Client: A histidine on one of my target's helices sits ringed by light-chain residues of my antibody Fv. The target is an XRE family transcriptional regulator from Phyllobacteriaceae.

Target: MTQHSPRSSAPKSNPMTPATYEDLDVEAIKAVAAGNASESQQKRAIGWIVHKAAMTHDEPFVPGQPDVTAHLTGRMNVGRQILKLVNVPIHLLTKTERKS

Starting Fv: VH: EVKLHQSGAELVNPGASVKISCKAPGYTFTNDKIEWVKQRPGHGLEWIGEINPKKGITNYNEKFKDKATFTADTSSNTAYMQLSSLTSDDSAVYYCAKDDIAYWGQGTTVTVSS VL: DIELTQSPSSMYASLGERVTITCKASQDIDYYLNWFQQKPGKSPKTLIYHTVFLEDGVPSRFSGSGSGQDYSLIISSLEFEDMGIYYCLQFRKSPWTFGGGTKLELK

The predicted pose of the binder on its target:
């Protein structure tokens, strides 16, 4: 059994630590911002925002450090709000409109 | 919905080359990548590499860099993979895929005769 | 290269059972993982993109989870149509690599 490498603890010591990224994440974010992202780039961008920028699935609690915990929880909440919208069924949004 | 259509099955002689096409009709490539994947019975799935058809940028798995060559024709929304110096180990089903291997073509069976 | 080890390599399960298939990476792949289903004679079909995102048209009984090196595909209640071979793929570092597959058969 290979030893699992520990994840970085940088956000738990400094919650302002910028999220890491790969070159393809940068290209995807830029393409979305420019309005010309491919489907792959759109999926990669939302994944990076939810997983990495927001740390949505990471445990935000840091014992004994309520200010750090609150900061990480706020970061996570952005990701949770995005996921909520991702999971809303389209047919429940409007009964009279078609997709544009 | 994206549909990738691959060229038909190939029966080829050892030492020959084969060229497989992958077309996305009704869709203009933007920043898409076309990925190529090999599947042999008992050997699972192997990533061969990718091409960005619009930019012409290729990236090859080192294992296949002397076997496969990618090209594309953006005017026809078609990507190509050429396999050279074929041996029996090259007999496989070959897939194209796009969007970080999220959408797959139907596969192209290549059989290298003995 | 990043190796992906799937467990189990094959399994039998009953209709309605909860099924869990795991994919362990040789190094941190940081959520860059897809799940596929392949039925005999067919091309793979993507189920889950980027660890948690269900592809359009995939039933909600499928879900994904994980982080770091450890990822799971979950089928909450097995249906007859779910039989086939399941693969994971990492797309964090080139070359992209697949797991060895998990064959899921009806008991």
């Amino acid at each position: 059994m290979t030893q699992h490498s520990p994840r970085s603890s940088a956000p738990k010591s400094n919650p302002m630590t910028p999220a890491t990224y790969e070159d393809l994440d940068v290209e995807a974010i830029k393409a979305v911002a420019a309005g010309n992202a491919s489907e792959s780039q759109q999926k990669r961008a939302i994944g990076w925002i939810v997983h990495k920028a927001a740390m949505t699935h990471d445990e935000p609690f840091v014992p004994g450090q309520p200010d750090v915990t609150a900061h990480l929880t706020g970061r996570m909440n952005v990701g949770r709000q995005i996921l909520k919208l991702v999971n809303v069924p389209i047919h429940l949004l409007t009964k009279t409109e078609r997709k544009s | 919905e994206v549909k990738l259509h691959q060229s038909g099955a190939e029966l080829v002689n050892p030492g020959a080359s084969v060229k497989i096409s992958c077309k996305a009709p009704g869709y203009t490539f933007t920043n898409d990548k076309i990925e190529w994947v090999k599947q042999r019975p008992g050997h699972g799935l192997e990533w061969i590499g990718e091409i960005n058809p619009k930019k012409g940028i290729t990236n090859y798995n080192e294992k296949f860099k002397d076997k496969a060559t990618f090209t594309a024709d953006t005017s026809s929304n078609t990507a190509y993979m050429q396999l050279s110096s074929l041996t029996s180990d090259d007999s496989a089903v070959y897939y194209c895929a796009k969007d970080d291997i999220a959408y797959w073509g139907q596969g192209t069976t290549v059989t290298v005769s003995s | 290269d990043i190796e992906l080890t799937q467990s189990p390599s094959s399994m039998y399960a009953s209709l309605g059972e909860r099924v869990t298939i795991t994919c362990k990476a040789s190094q941190d792949i940081d959520y860059y993982l897809n799940w596929f289903q392949q039925k005999p004679g067919k091309s793979p079909k993507t189920l889950i993109y980027h660890t948690v995102f269900l592809e359009d048209g995939v039933p909600s009984r499928f879900s994904g989870s994980g982080s770091g090196q450890d990822y799971s595909l979950i089928i909450s209640s097995l249906e007859f149509e779910d039989m086939g071979i399941y693969y994971c793929l990492q797309f964090r570092k080139s070359p992209w690599t697949f797991g060895g597959g998990t064959k899921l058969e009806l008991k």

Consultant: That is target H51, numbering each chain sequentially rather than by an antibody scheme. All structures and binding changes here are computed predictions, not laboratory measurements.

Client: What about heavy-chain D100R with light-chain D28L? D100 hydrogen-bonds to target S40 and salt-bridges target R44; D28 has no steady contact.

Consultant: The variant ranks about the same, so the start remains the running best. The arginine puts like charge near target R44, but heavy-chain Y103 gains contact with target E39, perhaps compensating.

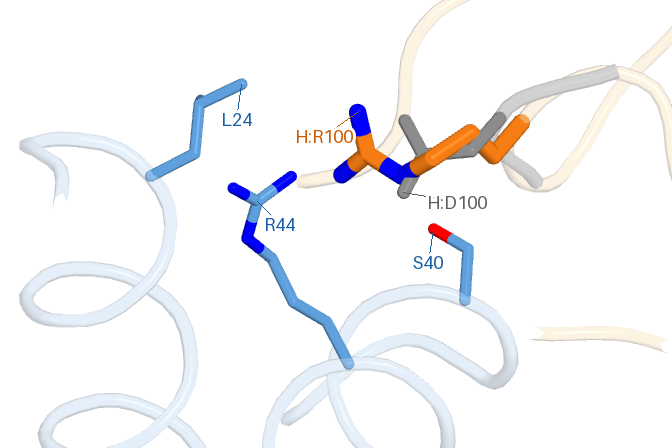
Heavy-chain D100R, old side chain gray and new orange, with target S40 and R44 in blue. Throughout, dashed lines are the polar contacts of just the one model drawn; the text follows the consensus of the predictions, so the two can differ.

Client: And light-chain D28N with F53L? F53 rests against target G47, V50, H51, L83 and V86.

Consultant: This ranks worse, with no reliable pose. Leucine may cover that largely hydrophobic patch less well than a flat ring.

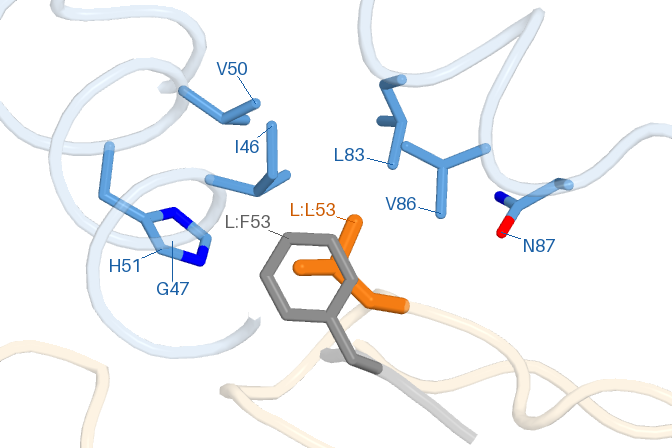
Light-chain F53L with target G47, V50, L83 and V86.

Client: Light-chain Y31R with F53Y? Y31 lies against target H51 and H57 and hydrogen-bonds to target D58.

Consultant: The pair is predicted to impair binding severely. The placement is uncertain, but arginine may lose the packing against the histidines, and a hydroxyl may be costly to bury in the greasy patch.

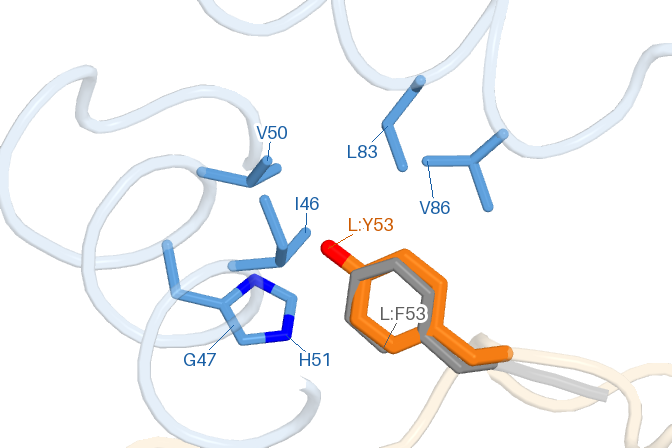
Light-chain F53Y with target V50, H51, L83 and V86.

Client: Heavy-chain T30 only grazes target S38. What if T30P joins light-chain F53I?

Consultant: That ranks worse and leaves the pose unresolved. Branched isoleucine may fit the patch poorly, or proline may distort its loop.

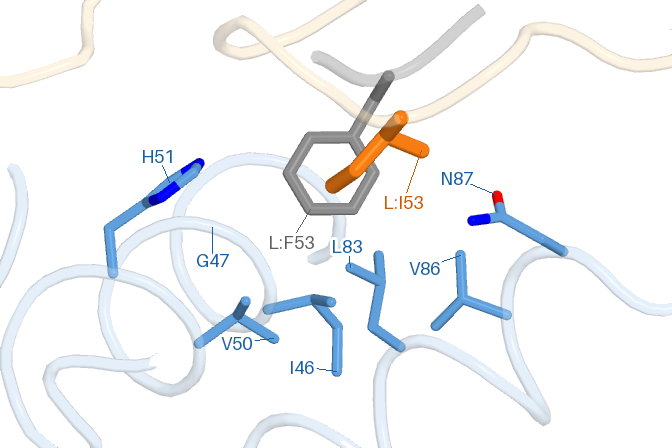
Light-chain F53I with target I46, V50, L83 and V86.

Client: Light-chain D30Y with H50L? D30 salt-bridges target K52; H50 touches target G47 and H51, with a backbone hydrogen bond to the latter.

Consultant: They are predicted to impair binding. No dependable contacts emerge, though tyrosine cannot keep the charge pair, and leucine may sit poorly against the helix.

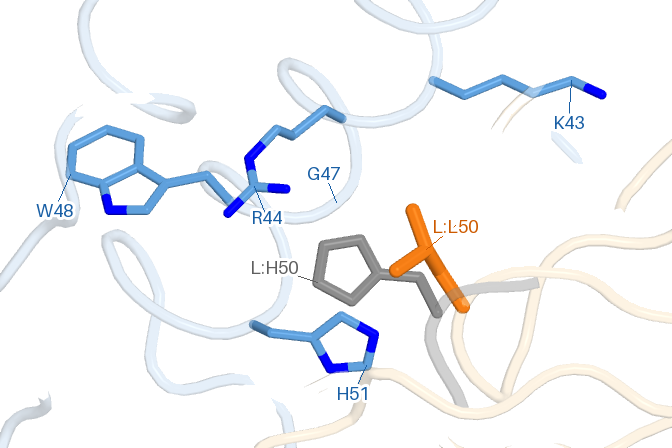
Light-chain H50L with target G47, W48 and H51.

Client: Light-chain Y31A with Y49N? Y31 meets the target histidines, and framework Y49 leans on target K43.

Consultant: The variant ranks worse. Without a trustworthy pose, I can only infer that small side chains give up useful aromatic packing.

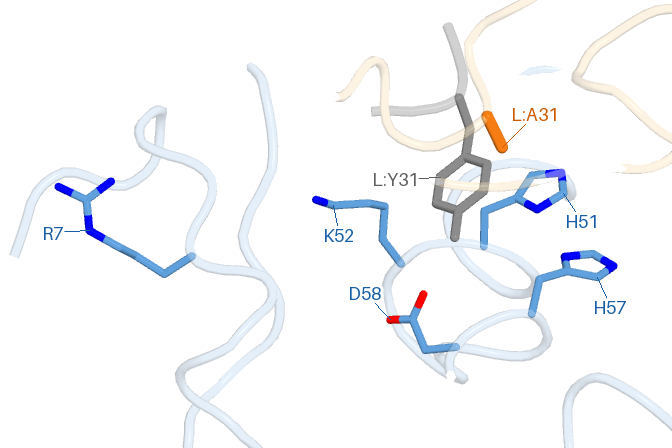
Light-chain Y31A with target H51, H57 and D58.

Client: Heavy-chain Y103G with light-chain E55Y? Both originals engage target K43, Y103 by hydrogen bond and E55 by salt bridge.

Consultant: Predicted binding is essentially unchanged, and neither is kept. The new tyrosine lies along target K43 and hydrogen-bonds to target E39, plausibly replacing what is lost.

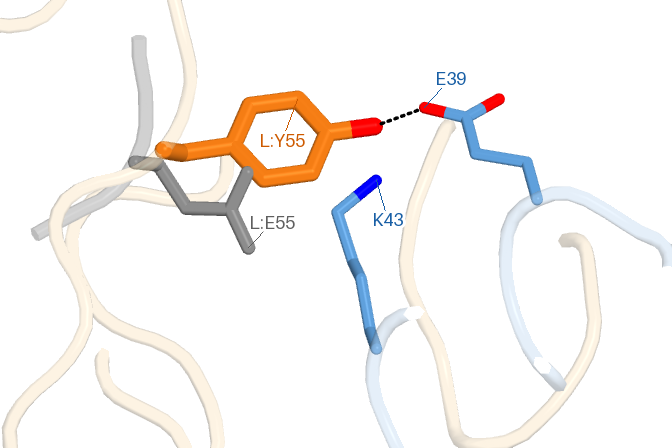
Light-chain E55Y with target E39 and K43.

Client: Light-chain H50Y with F53S? Both old rings touch target G47 and H51.

Consultant: This ranks worse, with no clear placement. Serine probably leaves the hydrophobic patch uncovered, while tyrosine may crowd the helix.

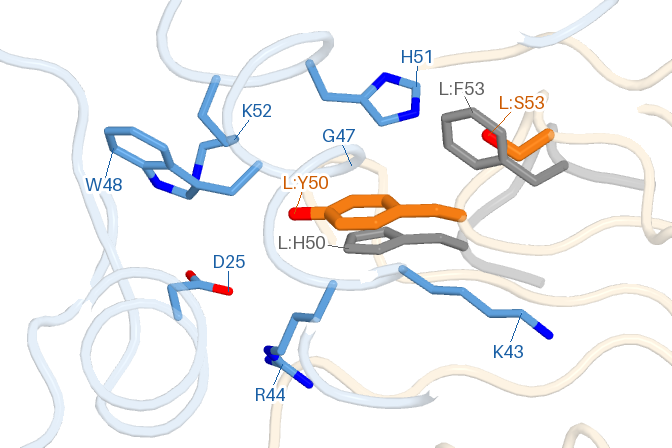
Light-chain H50Y and F53S with target R44, G47 and H51.

Client: Heavy-chain N31S with A102N? N31 contacts and hydrogen-bonds to target Q41; A102 just brushes target K43.

Consultant: The variant ranks better and becomes the running best. Both new side chains make only glancing contact, so the cause is unclear. Elsewhere, heavy-chain D32 gains a hydrogen bond to target S40 and light-chain F53 reaches target I46, suggesting an indirect benefit.

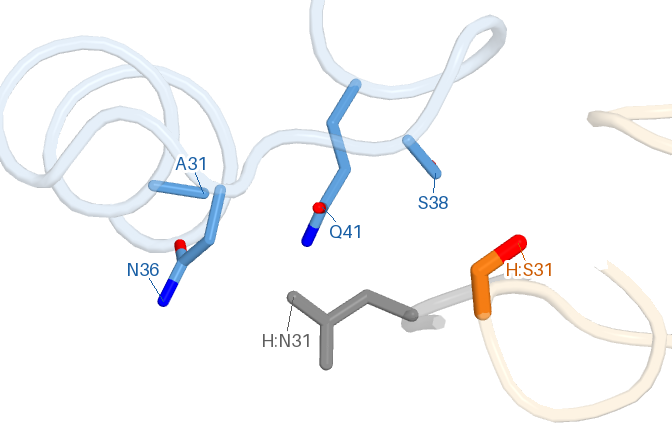
Heavy-chain N31S with target S38 and Q41.

Client: From there, heavy-chain D99L with light-chain Y49R? D99 touches target S40 and the like-charged E39; Y49 contacts target K43.

Consultant: Together they are predicted to impair binding. Leucine finds no steady partner, and arginine hydrogen-bonds to the backbone of target K43 but brings positive charges together. That repulsion may contribute, as may the lost bridge between heavy-chain D100 and target R44.

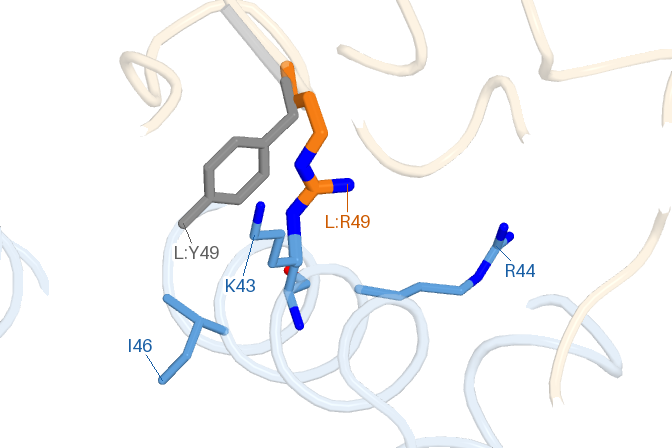
Light-chain Y49R with target K43, R44 and I46.

Client: Light-chain Y31D with Y49Q, replacing the rings on the target's histidines and K43?

Consultant: That ranks far worse, and the pose cannot be trusted. Polar replacements probably cannot supply the tyrosines' broad contact surfaces.

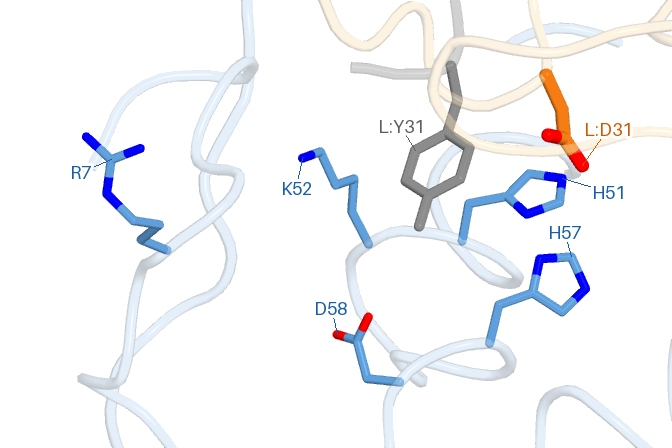
Light-chain Y31D with target H51, H57 and D58.

Client: Light-chain Y31S with H50N? Both originals meet target H51, and H50 now touches target R44 as well as G47.

Consultant: These are predicted to impair binding greatly. No reliable arrangement emerges, but removing both rings from around target H51 is a plausible cause.

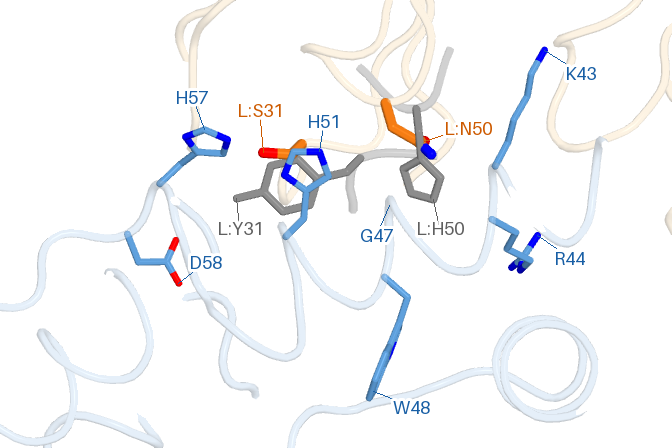
Light-chain H50N and Y31S with target G47, H51 and H57.

Client: Light-chain V52A with F91W? V52 sits against target H51, and F91 against target R44.

Consultant: The variant ranks worse. The pose shifts, with alanine touching target L83 and making a backbone hydrogen bond to target N87. Tryptophan has no steady contact and may be too bulky.

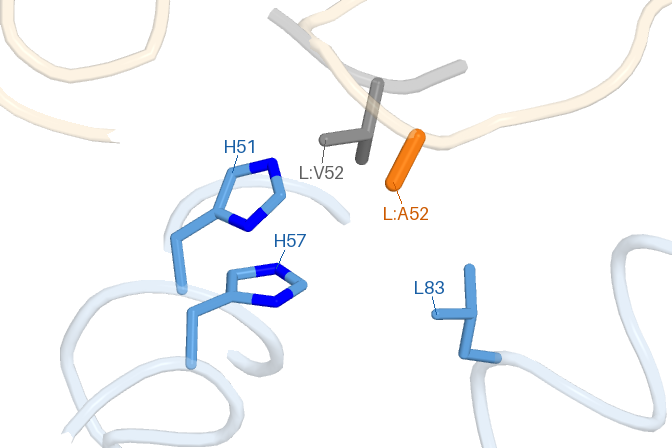
Light-chain V52A with target H51, H57 and L83.

Client: Heavy-chain D99F with N102E? D99 still meets target E39 and S40, while N102 skims target K43.

Consultant: It ranks level, so the running best stands. Neither replacement holds a target contact, suggesting the originals contribute little in this pose.

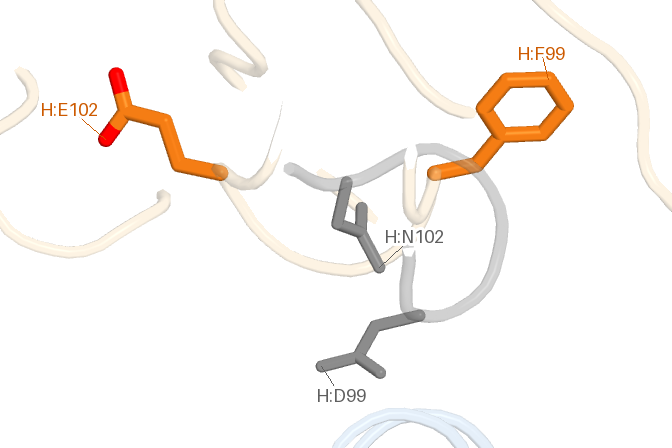
Heavy-chain D99F and N102E, with the old binder overlaid on the new pose and no target residue near enough to draw.

Client: Heavy-chain D32E with light-chain Y32F? The aspartate hydrogen-bonds to target S38 and S40; the tyrosine touches target E22 and D25, hydrogen-bonding to the latter.

Consultant: This is predicted to improve binding greatly and becomes the running best. In a shifted pose, glutamate hydrogen-bonds to target S40 and the backbone of target E39, while phenylalanine lies against target R44. Longer reach and release of the hydroxyl's bond may allow better seating, even though heavy-chain D100 loses its salt bridge.

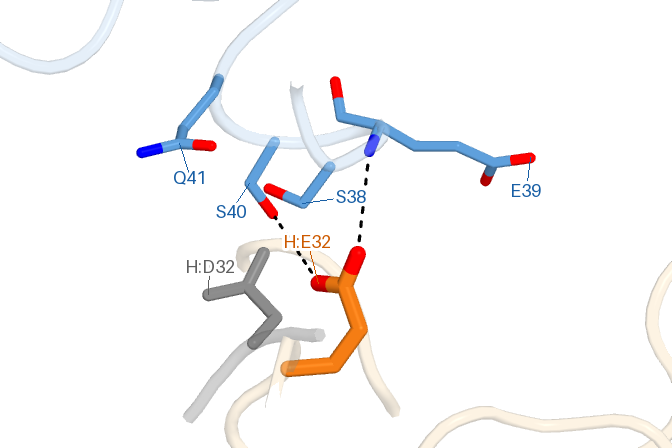
Heavy-chain D32E with target S38, E39 and S40.

Client: Heavy-chain N52T with light-chain F32Y? N52 has no steady contact, and F32 rests on target R44.

Consultant: The variant ranks far worse and is dropped. The pose moves again, and tyrosine returns to target E22 and D25. Threonine makes no steady contact, so the hydroxyl is the likelier cause, though it is not isolated.

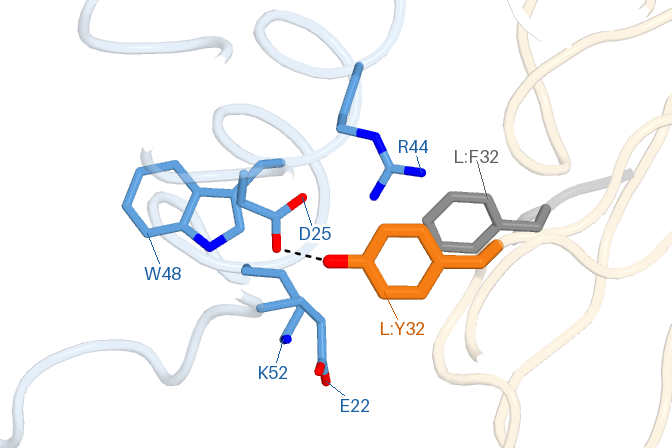
Light-chain F32Y with target E22, D25 and R44.

Client: Heavy-chain D99E with Y103E? Both originals touch target E39; Y103 hydrogen-bonds to it, and D99 to target S40.

Consultant: This ranks better and is kept. Heavy-chain E99 rests on target S40, clear of target E39, although heavy-chain E103 now brings like charge there. The gain may be indirect: heavy-chain N102 hydrogen-bonds to target K43, and light-chain D56 reaches target I90.

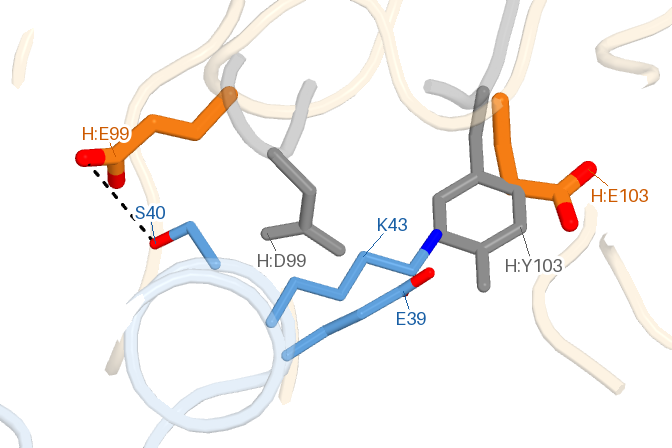
Heavy-chain D99E and Y103E with target E39, S40 and K43.

Client: Which design is best overall?

Consultant: That one, carrying heavy-chain N31S, D32E, D99E, A102N and Y103E with light-chain Y32F. It ranks far better than the start, and its interface is confidently predicted.

Final Fv: VH: EVKLHQSGAELVNPGASVKISCKAPGYTFTSEKIEWVKQRPGHGLEWIGEINPKKGITNYNEKFKDKATFTADTSSNTAYMQLSSLTSDDSAVYYCAKEDINEWGQGTTVTVSS VL: DIELTQSPSSMYASLGERVTITCKASQDIDYFLNWFQQKPGKSPKTLIYHTVFLEDGVPSRFSGSGSGQDYSLIISSLEFEDMGIYYCLQFRKSPWTFGGGTKLELK

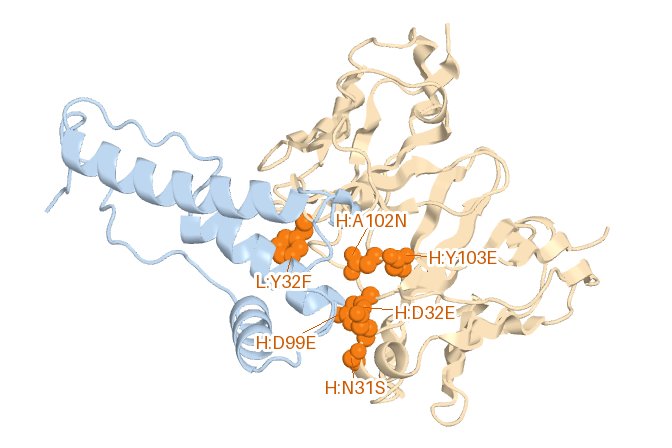
The final complex, target pale blue and binder pale orange, with mutated side chains as orange spheres.

Client: So what does this target want from a binder?

Consultant: The predictions favor light-chain rings along its helical face: F53 on the hydrophobic patch around target V50, L83 and V86, Y31 and H50 by target H51, Y49 on target K43, and hydroxyl-free F32 on target R44. Around them, light-chain D30, E55 and R92 pair with target K52, K43 and E22, respectively. On the heavy-chain side, they favor glutamates at 32 and 99 near target S38 to S40, and N102 hydrogen-bonding to target K43, with K98 pairing with target E39.

They disfavor variants that replace light-chain F53, Y31 or H50, restore the hydroxyl at light-chain 32, or put arginine beside target K43. Because the mutations come in pairs, each single-position preference remains an inference.